# Side chains at the interface of a TB7.3 minibinder

Our target was the bacterial biotinylated protein TB7.3.

Target sequence: MTQEIEVLSEVTGTVWKVLATQGQRLAEGDTIAIIESMKMEIPVESPFAGTIRKLLVSEGQAVAEGAVLAVIERD

Starting binder sequence: DSPEERRADAEAYALIGKMRELLRDPEGLDVPEFYFYYEEAAARDASEEVRREVREVFREFARVRQRNRIRALDEGAAQ

Folding the sequences together gives this model.
């Protein structure tokens, strides 16, 4: 079972908000960041309970589809 | 509601239906086809209610993609 998982943006857009911080514990479904794309605010959610090990984006940053936003270690 | 908004709503709803149909087979999800429908739906000047539904269908797609990705990694590690 893979312990660290990269969480990717599924859209090209701009990071509107970053809601999680490095070291934060998250539950499955917790919002990590919100990407603005085509005038829509798309939340990026944690896929499982875990801890943010790396947070790789900041507010205002442009991201492409497939960009790694965070690395989360599974509980 | 304007006639233009009603038409945009109808077009977006049709695209939402196609996106939902693709999500009924998460293991066989046709990702490029989903993005095509999503981008077409998102480009419509539809009502806020319809635009919210487009966003919700996309959130479901994102969850499916992430779960599929994690499952593949877990299966590869178990071999």
């Amino acid at each position: 079972m893979t312990q660290e998982i990269e969480v990717l943006s599924e859209v090209t857009g701009t990071v509107w908000k970053v809601l999680a911080t490095q070291g934060q514990r998250l539950a499955e479904g917790d919002t990590i960041a919100i990407i603005e794309s085509m005038k829509m605010e798309i939340p990026v959610e944690s896929p499982f309970a875990g801890t943010i090990r790396k947070l790789l984006v900041s507010e205002g940053q442009a991201v492409a589809e497939g960009a790694v936003l965070a690395v989360i270690e599974r509980d | 509601d304007s006639p233009e908004e009603r038409r945009a709503d109808a077009e977006a709803y049709a695209l939402i239906g196609k996106m939902r149909e693709l999500l009924r087979d998460p293991e066989g999800l046709d990702v490029p086809e989903f993005y095509f429908y999503y981008e077409e739906a998102a480009a419509r000047d539809a009502s806020e209610e319809v635009r919210r539904e487009v966003r919700e269908v996309f959130r479901e797609f994102a969850r499916v993609r992430q779960r599929n990705r994690i499952r593949a990694l877990d299966e590869g590690a178990a071999q």

Every structure and binding effect here was computed, and each would need confirming by experiment.

## The binder's third helix

We began with Ala62Lys, at a small residue in the binder's third helix that rested against the target's Glu10. Compared with the running best, here the starting design, the variant showed a large loss of predicted affinity. No reliable binding pose emerged. A lysine beside a glutamate sounds attractive, but there was probably too little room for it.

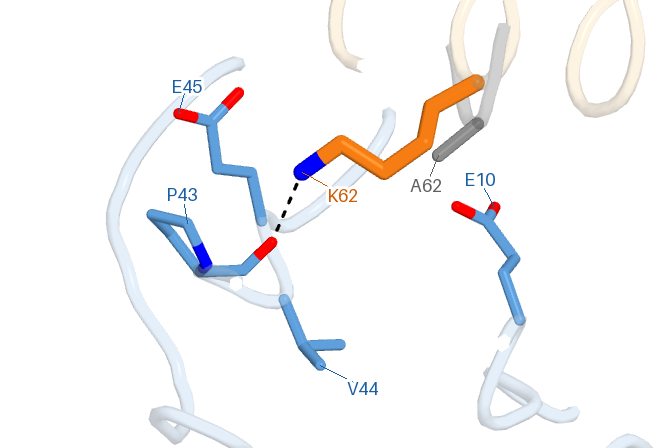
Ala62Lys, with the old side chain gray, the new one orange, and target Glu10, Pro43, Val44 and Glu45 blue. The close-ups each come from a single predicted structure, whose polar contacts are dashed; the description keeps to bonds found in a majority of the models.

Two turns along, Ile70Leu altered a residue nestled against the target's Ile5, Pro47 and Phe48. With this mutation, predicted binding came out weaker than for the running best. Leucine kept Ile5 and Phe48 but let go of Pro47, and binder Asp74 lost a hydrogen bond to the target's backbone. The two side chains are isomers, so this patch seemed sensitive to shape.

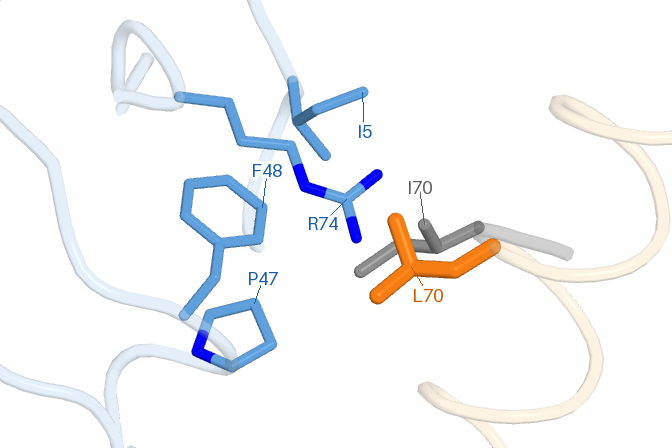
Ile70Leu beside target Ile5, Pro47 and Phe48.

Next door, Arg69Val replaced an arginine that lay against the target's Leu8 and formed a salt bridge with its Glu10. In the prediction, this variant looked like a far worse binder than the running best. It could not be placed on the target with confidence, plausibly because valine has neither the reach nor the charge to engage Glu10.

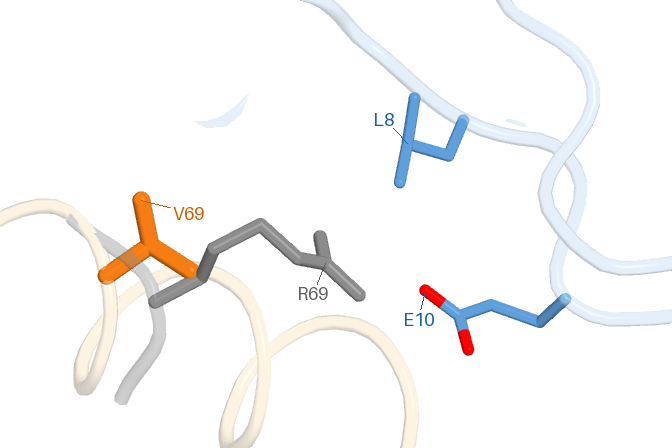
Arg69Val beside target Leu8 and Glu10.

Near the end of the helix came Asp74Asn. The aspartate touched the target's Met1, hydrogen-bonded to its Thr2 backbone and paired with its Arg74. Next to the running best, the variant was predicted to bind about equally well. Asparagine traded those contacts for a hydrogen bond to target Gln3, which suggested that the salt bridge was dispensable.

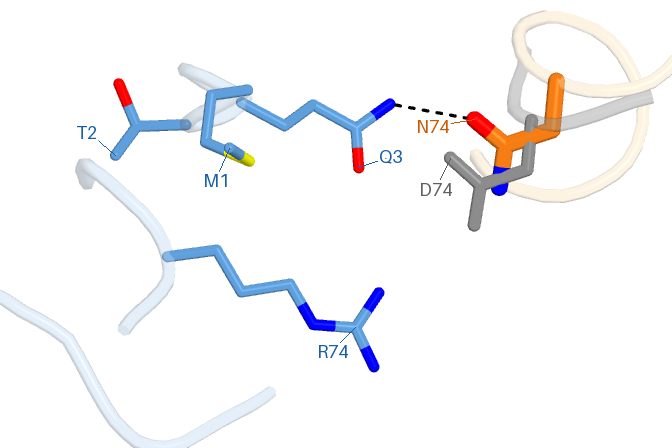
Asp74Asn beside target Met1, Thr2, Gln3 and Arg74.

Arg59Gly removed a side chain that leaned on the target's Pro43 and made a salt bridge with its Glu45. Engineered into the running best, the mutation roughly preserved modelled binding. Glycine made no lasting contact, but binder Arg63 also paired with Glu45, and that may have been enough.

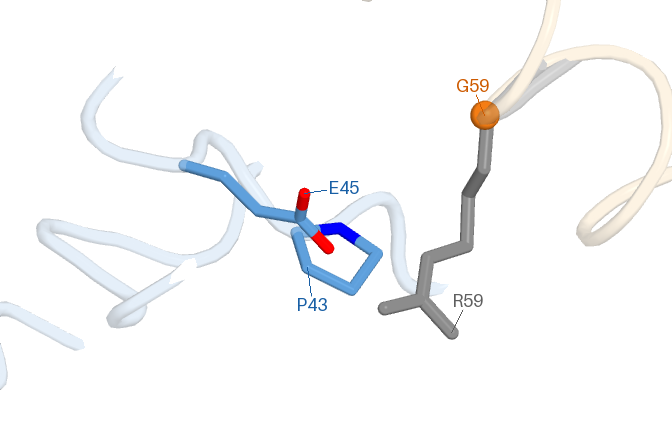
Arg59Gly beside target Pro43 and Glu45.

## The second helix and the far end of the third

Over on the second helix, Glu39Gln took the charge off a residue lying against the target's Met38. The binding outlook, relative to the running best, was likely neutral. Glutamine only grazed Met38, so neither the charge nor the closer contact appeared to count for much.

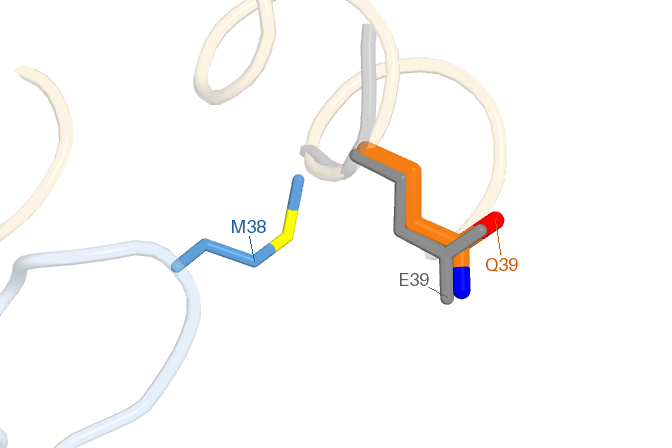
Glu39Gln beside target Met38.

Back on the third helix, Arg69Trp put a large aromatic ring in place of the arginine that met target Leu8 and Glu10. In comparison to the running best, the binder carrying it showed a steep drop in computed affinity. There was no dependable pose to inspect. With valine and tryptophan both faring badly, the likeliest missing ingredient was a long, flexible side chain ending in a positive charge.

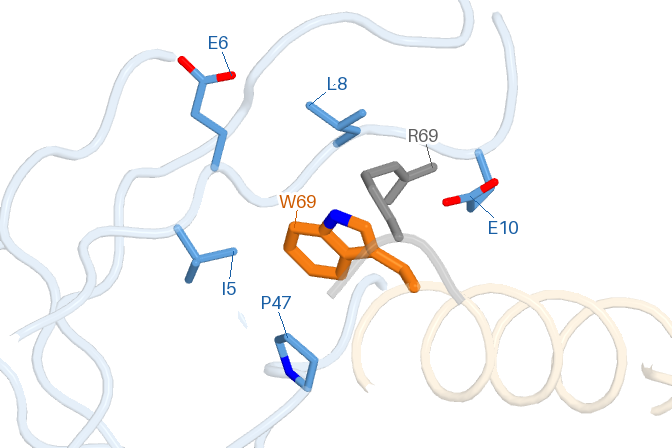
Arg69Trp among target Ile5, Glu6, Leu8, Glu10 and Pro47.

Ala77His enlarged a residue near the binder's C-terminus that just brushed the target's Met1 and Thr2. With histidine there, predicted binding came out about equal to the running best. A hydrogen bond to Thr2 did form, but between two chain ends, where water probably competes, it may have been worth little.

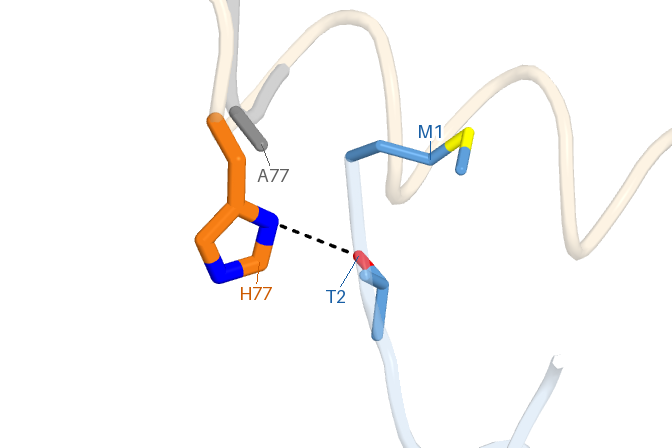
Ala77His beside target Met1 and Thr2.

Gln66Tyr changed a glutamine that hydrogen-bonded to the backbone of target Glu6 and sat against target Pro47. As modelled, the variant looked like a much poorer binder than the running best. Tyrosine touched target Val7 and Pro47, but the hydrogen bond was gone, and binder Ala62 and Arg65 no longer packed against target Glu10. The ring may have pushed this stretch of helix out of position. So far, no mutation had been carried forward.

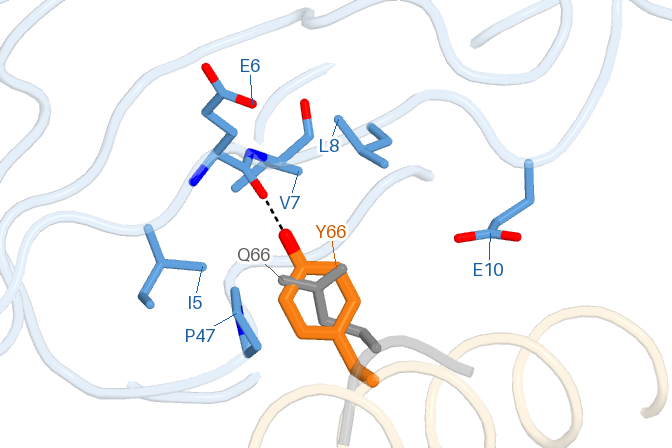
Gln66Tyr among target Glu6, Val7, Glu10 and Pro47.

## Around the target's Met38 and Met40

Asp45Met took us to the loop between the binder's second and third helices, where the aspartate had no persistent contact with the target. Next to the running best, this variant was predicted to bind better, and the mutation was kept. The methionine reached target Met40, and binder Tyr38 picked up target Met38. Meanwhile, binder Arg51 lost its hydrogen bond to the Met38 backbone, and binder Arg55 came away from target Ile42. The added nonpolar packing apparently outweighed those losses.

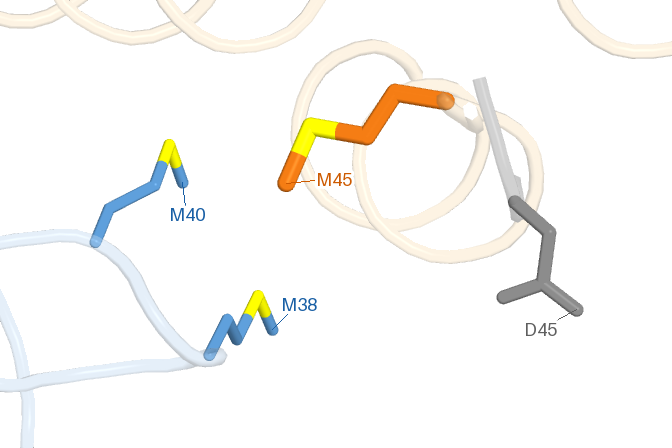
Asp45Met beside target Met38 and Met40, with the old binder laid onto the new pose.

On that background, Tyr38Phe removed the hydroxyl from a second-helix ring that touched both of those target methionines. Built into the running best, the mutation tightened predicted binding, and it too was carried forward. Phenylalanine kept the same partners, while binder Glu39 slipped off target Met38, so the contacts did not explain the gain. Perhaps a polar hydroxyl had been costly in such greasy surroundings.

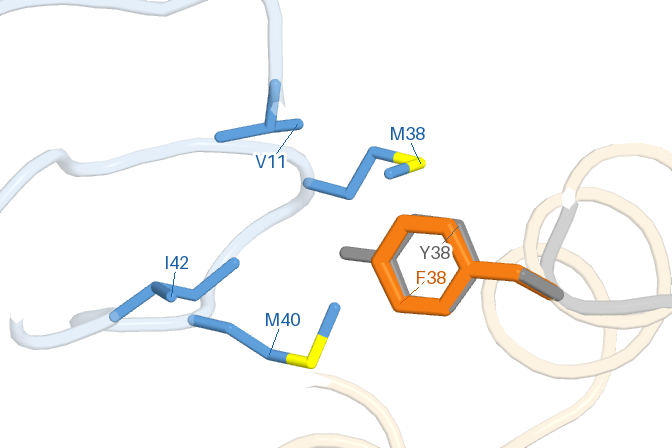
Tyr38Phe among target Val11, Met38, Met40 and Ile42.

## Salt bridges along the third helix

Arg63Met replaced the arginine that shared the target's Glu45 with binder Arg59. Against the running best, now Asp45Met+Tyr38Phe, the binding outlook was likely negative. Methionine settled against target Glu45 and Pro47 but could not form the salt bridge. Binder Arg59 added packing against Glu45, and binder Arg65 gained a salt bridge with target Glu65, yet these did not seem to make up for the missing charge.

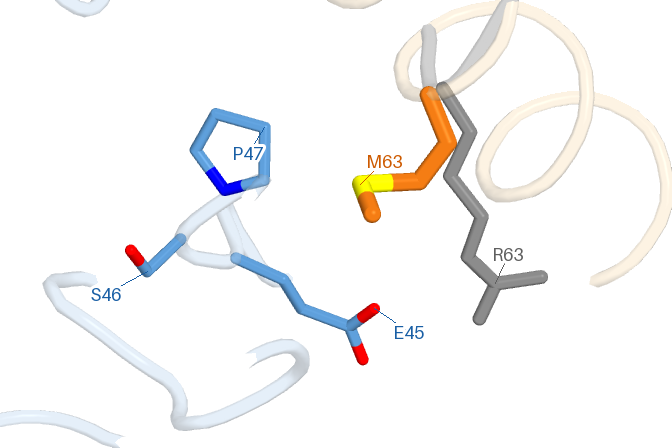
Arg63Met beside target Glu45, Ser46 and Pro47.

Asp74Glu lengthened, by one carbon, the acidic side chain that met the target's Met1, Thr2 and Arg74. Compared with the running best, this binder showed essentially no change in predicted affinity. Glutamate retained only the salt bridge, and another, between binder Arg67 and target Glu28, disappeared. Like the asparagine trial, this pointed to a tolerant position, and aspartate stayed.

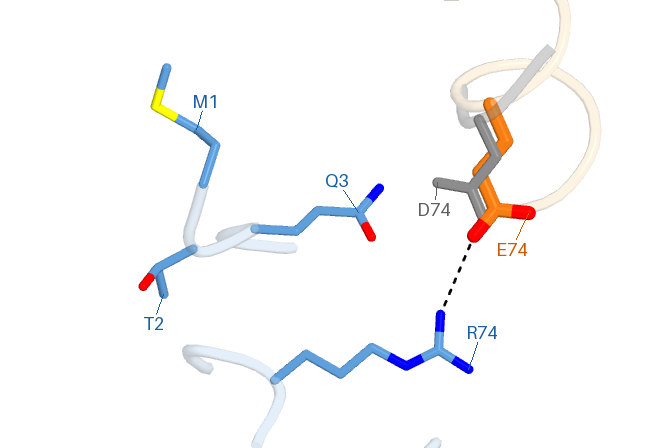
Asp74Glu beside target Met1, Thr2, Gln3 and Arg74.

## The target's Met40, Ile42 and Glu10

Phe38Trp put a bigger ring where the binder's phenylalanine lay against target Met38 and Met40. With tryptophan, computed binding came out level with the running best, so phenylalanine remained. The new ring held both methionines and also reached target Ile42. There seemed to be room for it, though the extra contact brought no evident benefit.

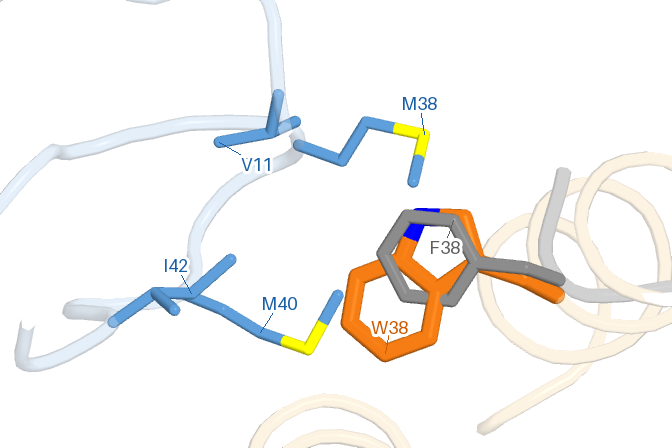
Phe38Trp among target Val11, Met38, Met40 and Ile42.

Arg69Val then returned, this time on top of Asp45Met+Tyr38Phe, with the arginine still touching target Leu8 and paired with target Glu10. The variant looked, by prediction, like a far worse binder than the running best. Here we did have a pose: valine made no stable contact, binder Ala62 left target Glu10, binder Gln66 lost its backbone hydrogen bond, and binder Ile70 left target Ile5. Arg69 therefore probably helped seat this whole stretch of helix.

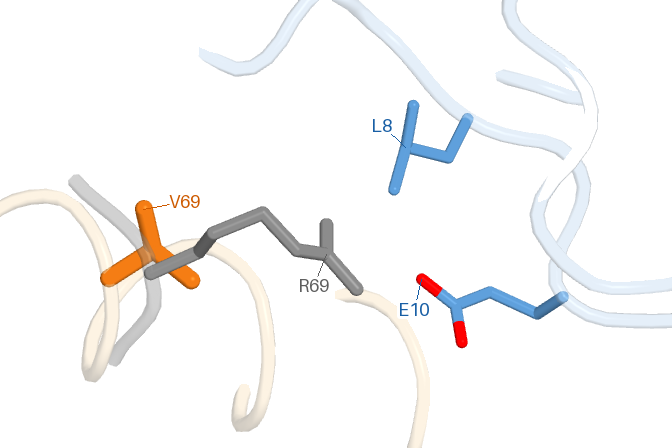
Arg69Val beside target Leu8 and Glu10.

Arg55Val made the same substitution earlier in the third helix, at an arginine that in the running best once again touched target Ile42. Next to that design, the variant was expected to bind better, and the mutation was kept. Valine lay against target Met40 instead, joining binder Phe38, Met45 and Val54. A compact nonpolar group likely suited that cluster better than a long, charged one.

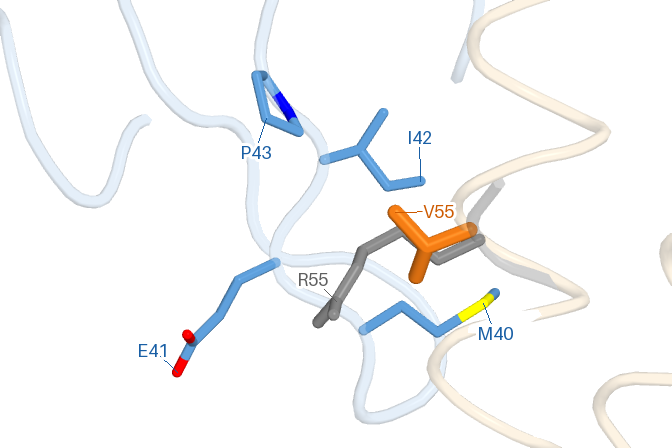
Arg55Val beside target Met40, Glu41, Ile42 and Pro43.

## The interface as a whole

The best design of the series was Tyr38Phe+Asp45Met+Arg55Val. It was predicted to bind far better than the start, with a confidently modelled interface.

Final binder sequence: DSPEERRADAEAYALIGKMRELLRDPEGLDVPEFYFYFEEAAARMASEEVRREVVEVFREFARVRQRNRIRALDEGAAQ

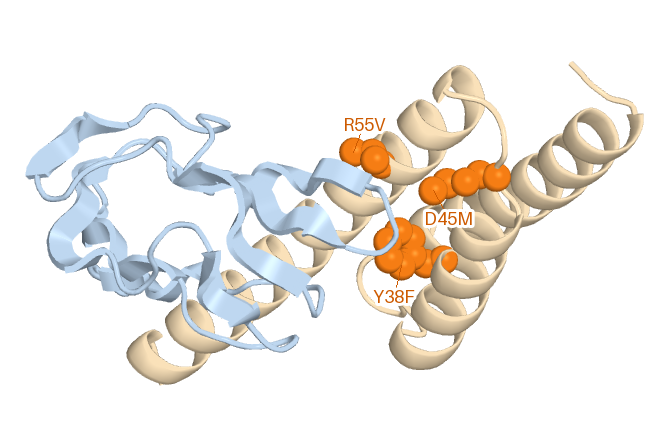
The whole final complex, with the target pale blue, the binder pale orange and the side chains that differ from the start as orange spheres.

So what did this target want from a binder? Around its Met38 and Met40, the predictions favored nonpolar side chains: methionine at binder position 45, valine at 55, and phenylalanine at 38, where tryptophan did about as well. Binder Tyr35, Ala42, Val54, Phe58 and Arg65 also lined the interface, but they were never varied, so their importance remained untested.

Along the third helix, the predictions favored a precise fit: a small alanine at 62, arginine at 63 for target Glu45, glutamine at 66 for the target's backbone, arginine at 69 for target Leu8 and Glu10, and isoleucine at 70 for target Ile5, Pro47 and Phe48. Binder positions 39, 59, 74 and 77 tolerated the mutations tried.

The predictions argued against methionine at 63 and leucine at 70, and most strongly against a long side chain like lysine at 62, a bulky ring like tyrosine at 66, or giving up the arginine at 69.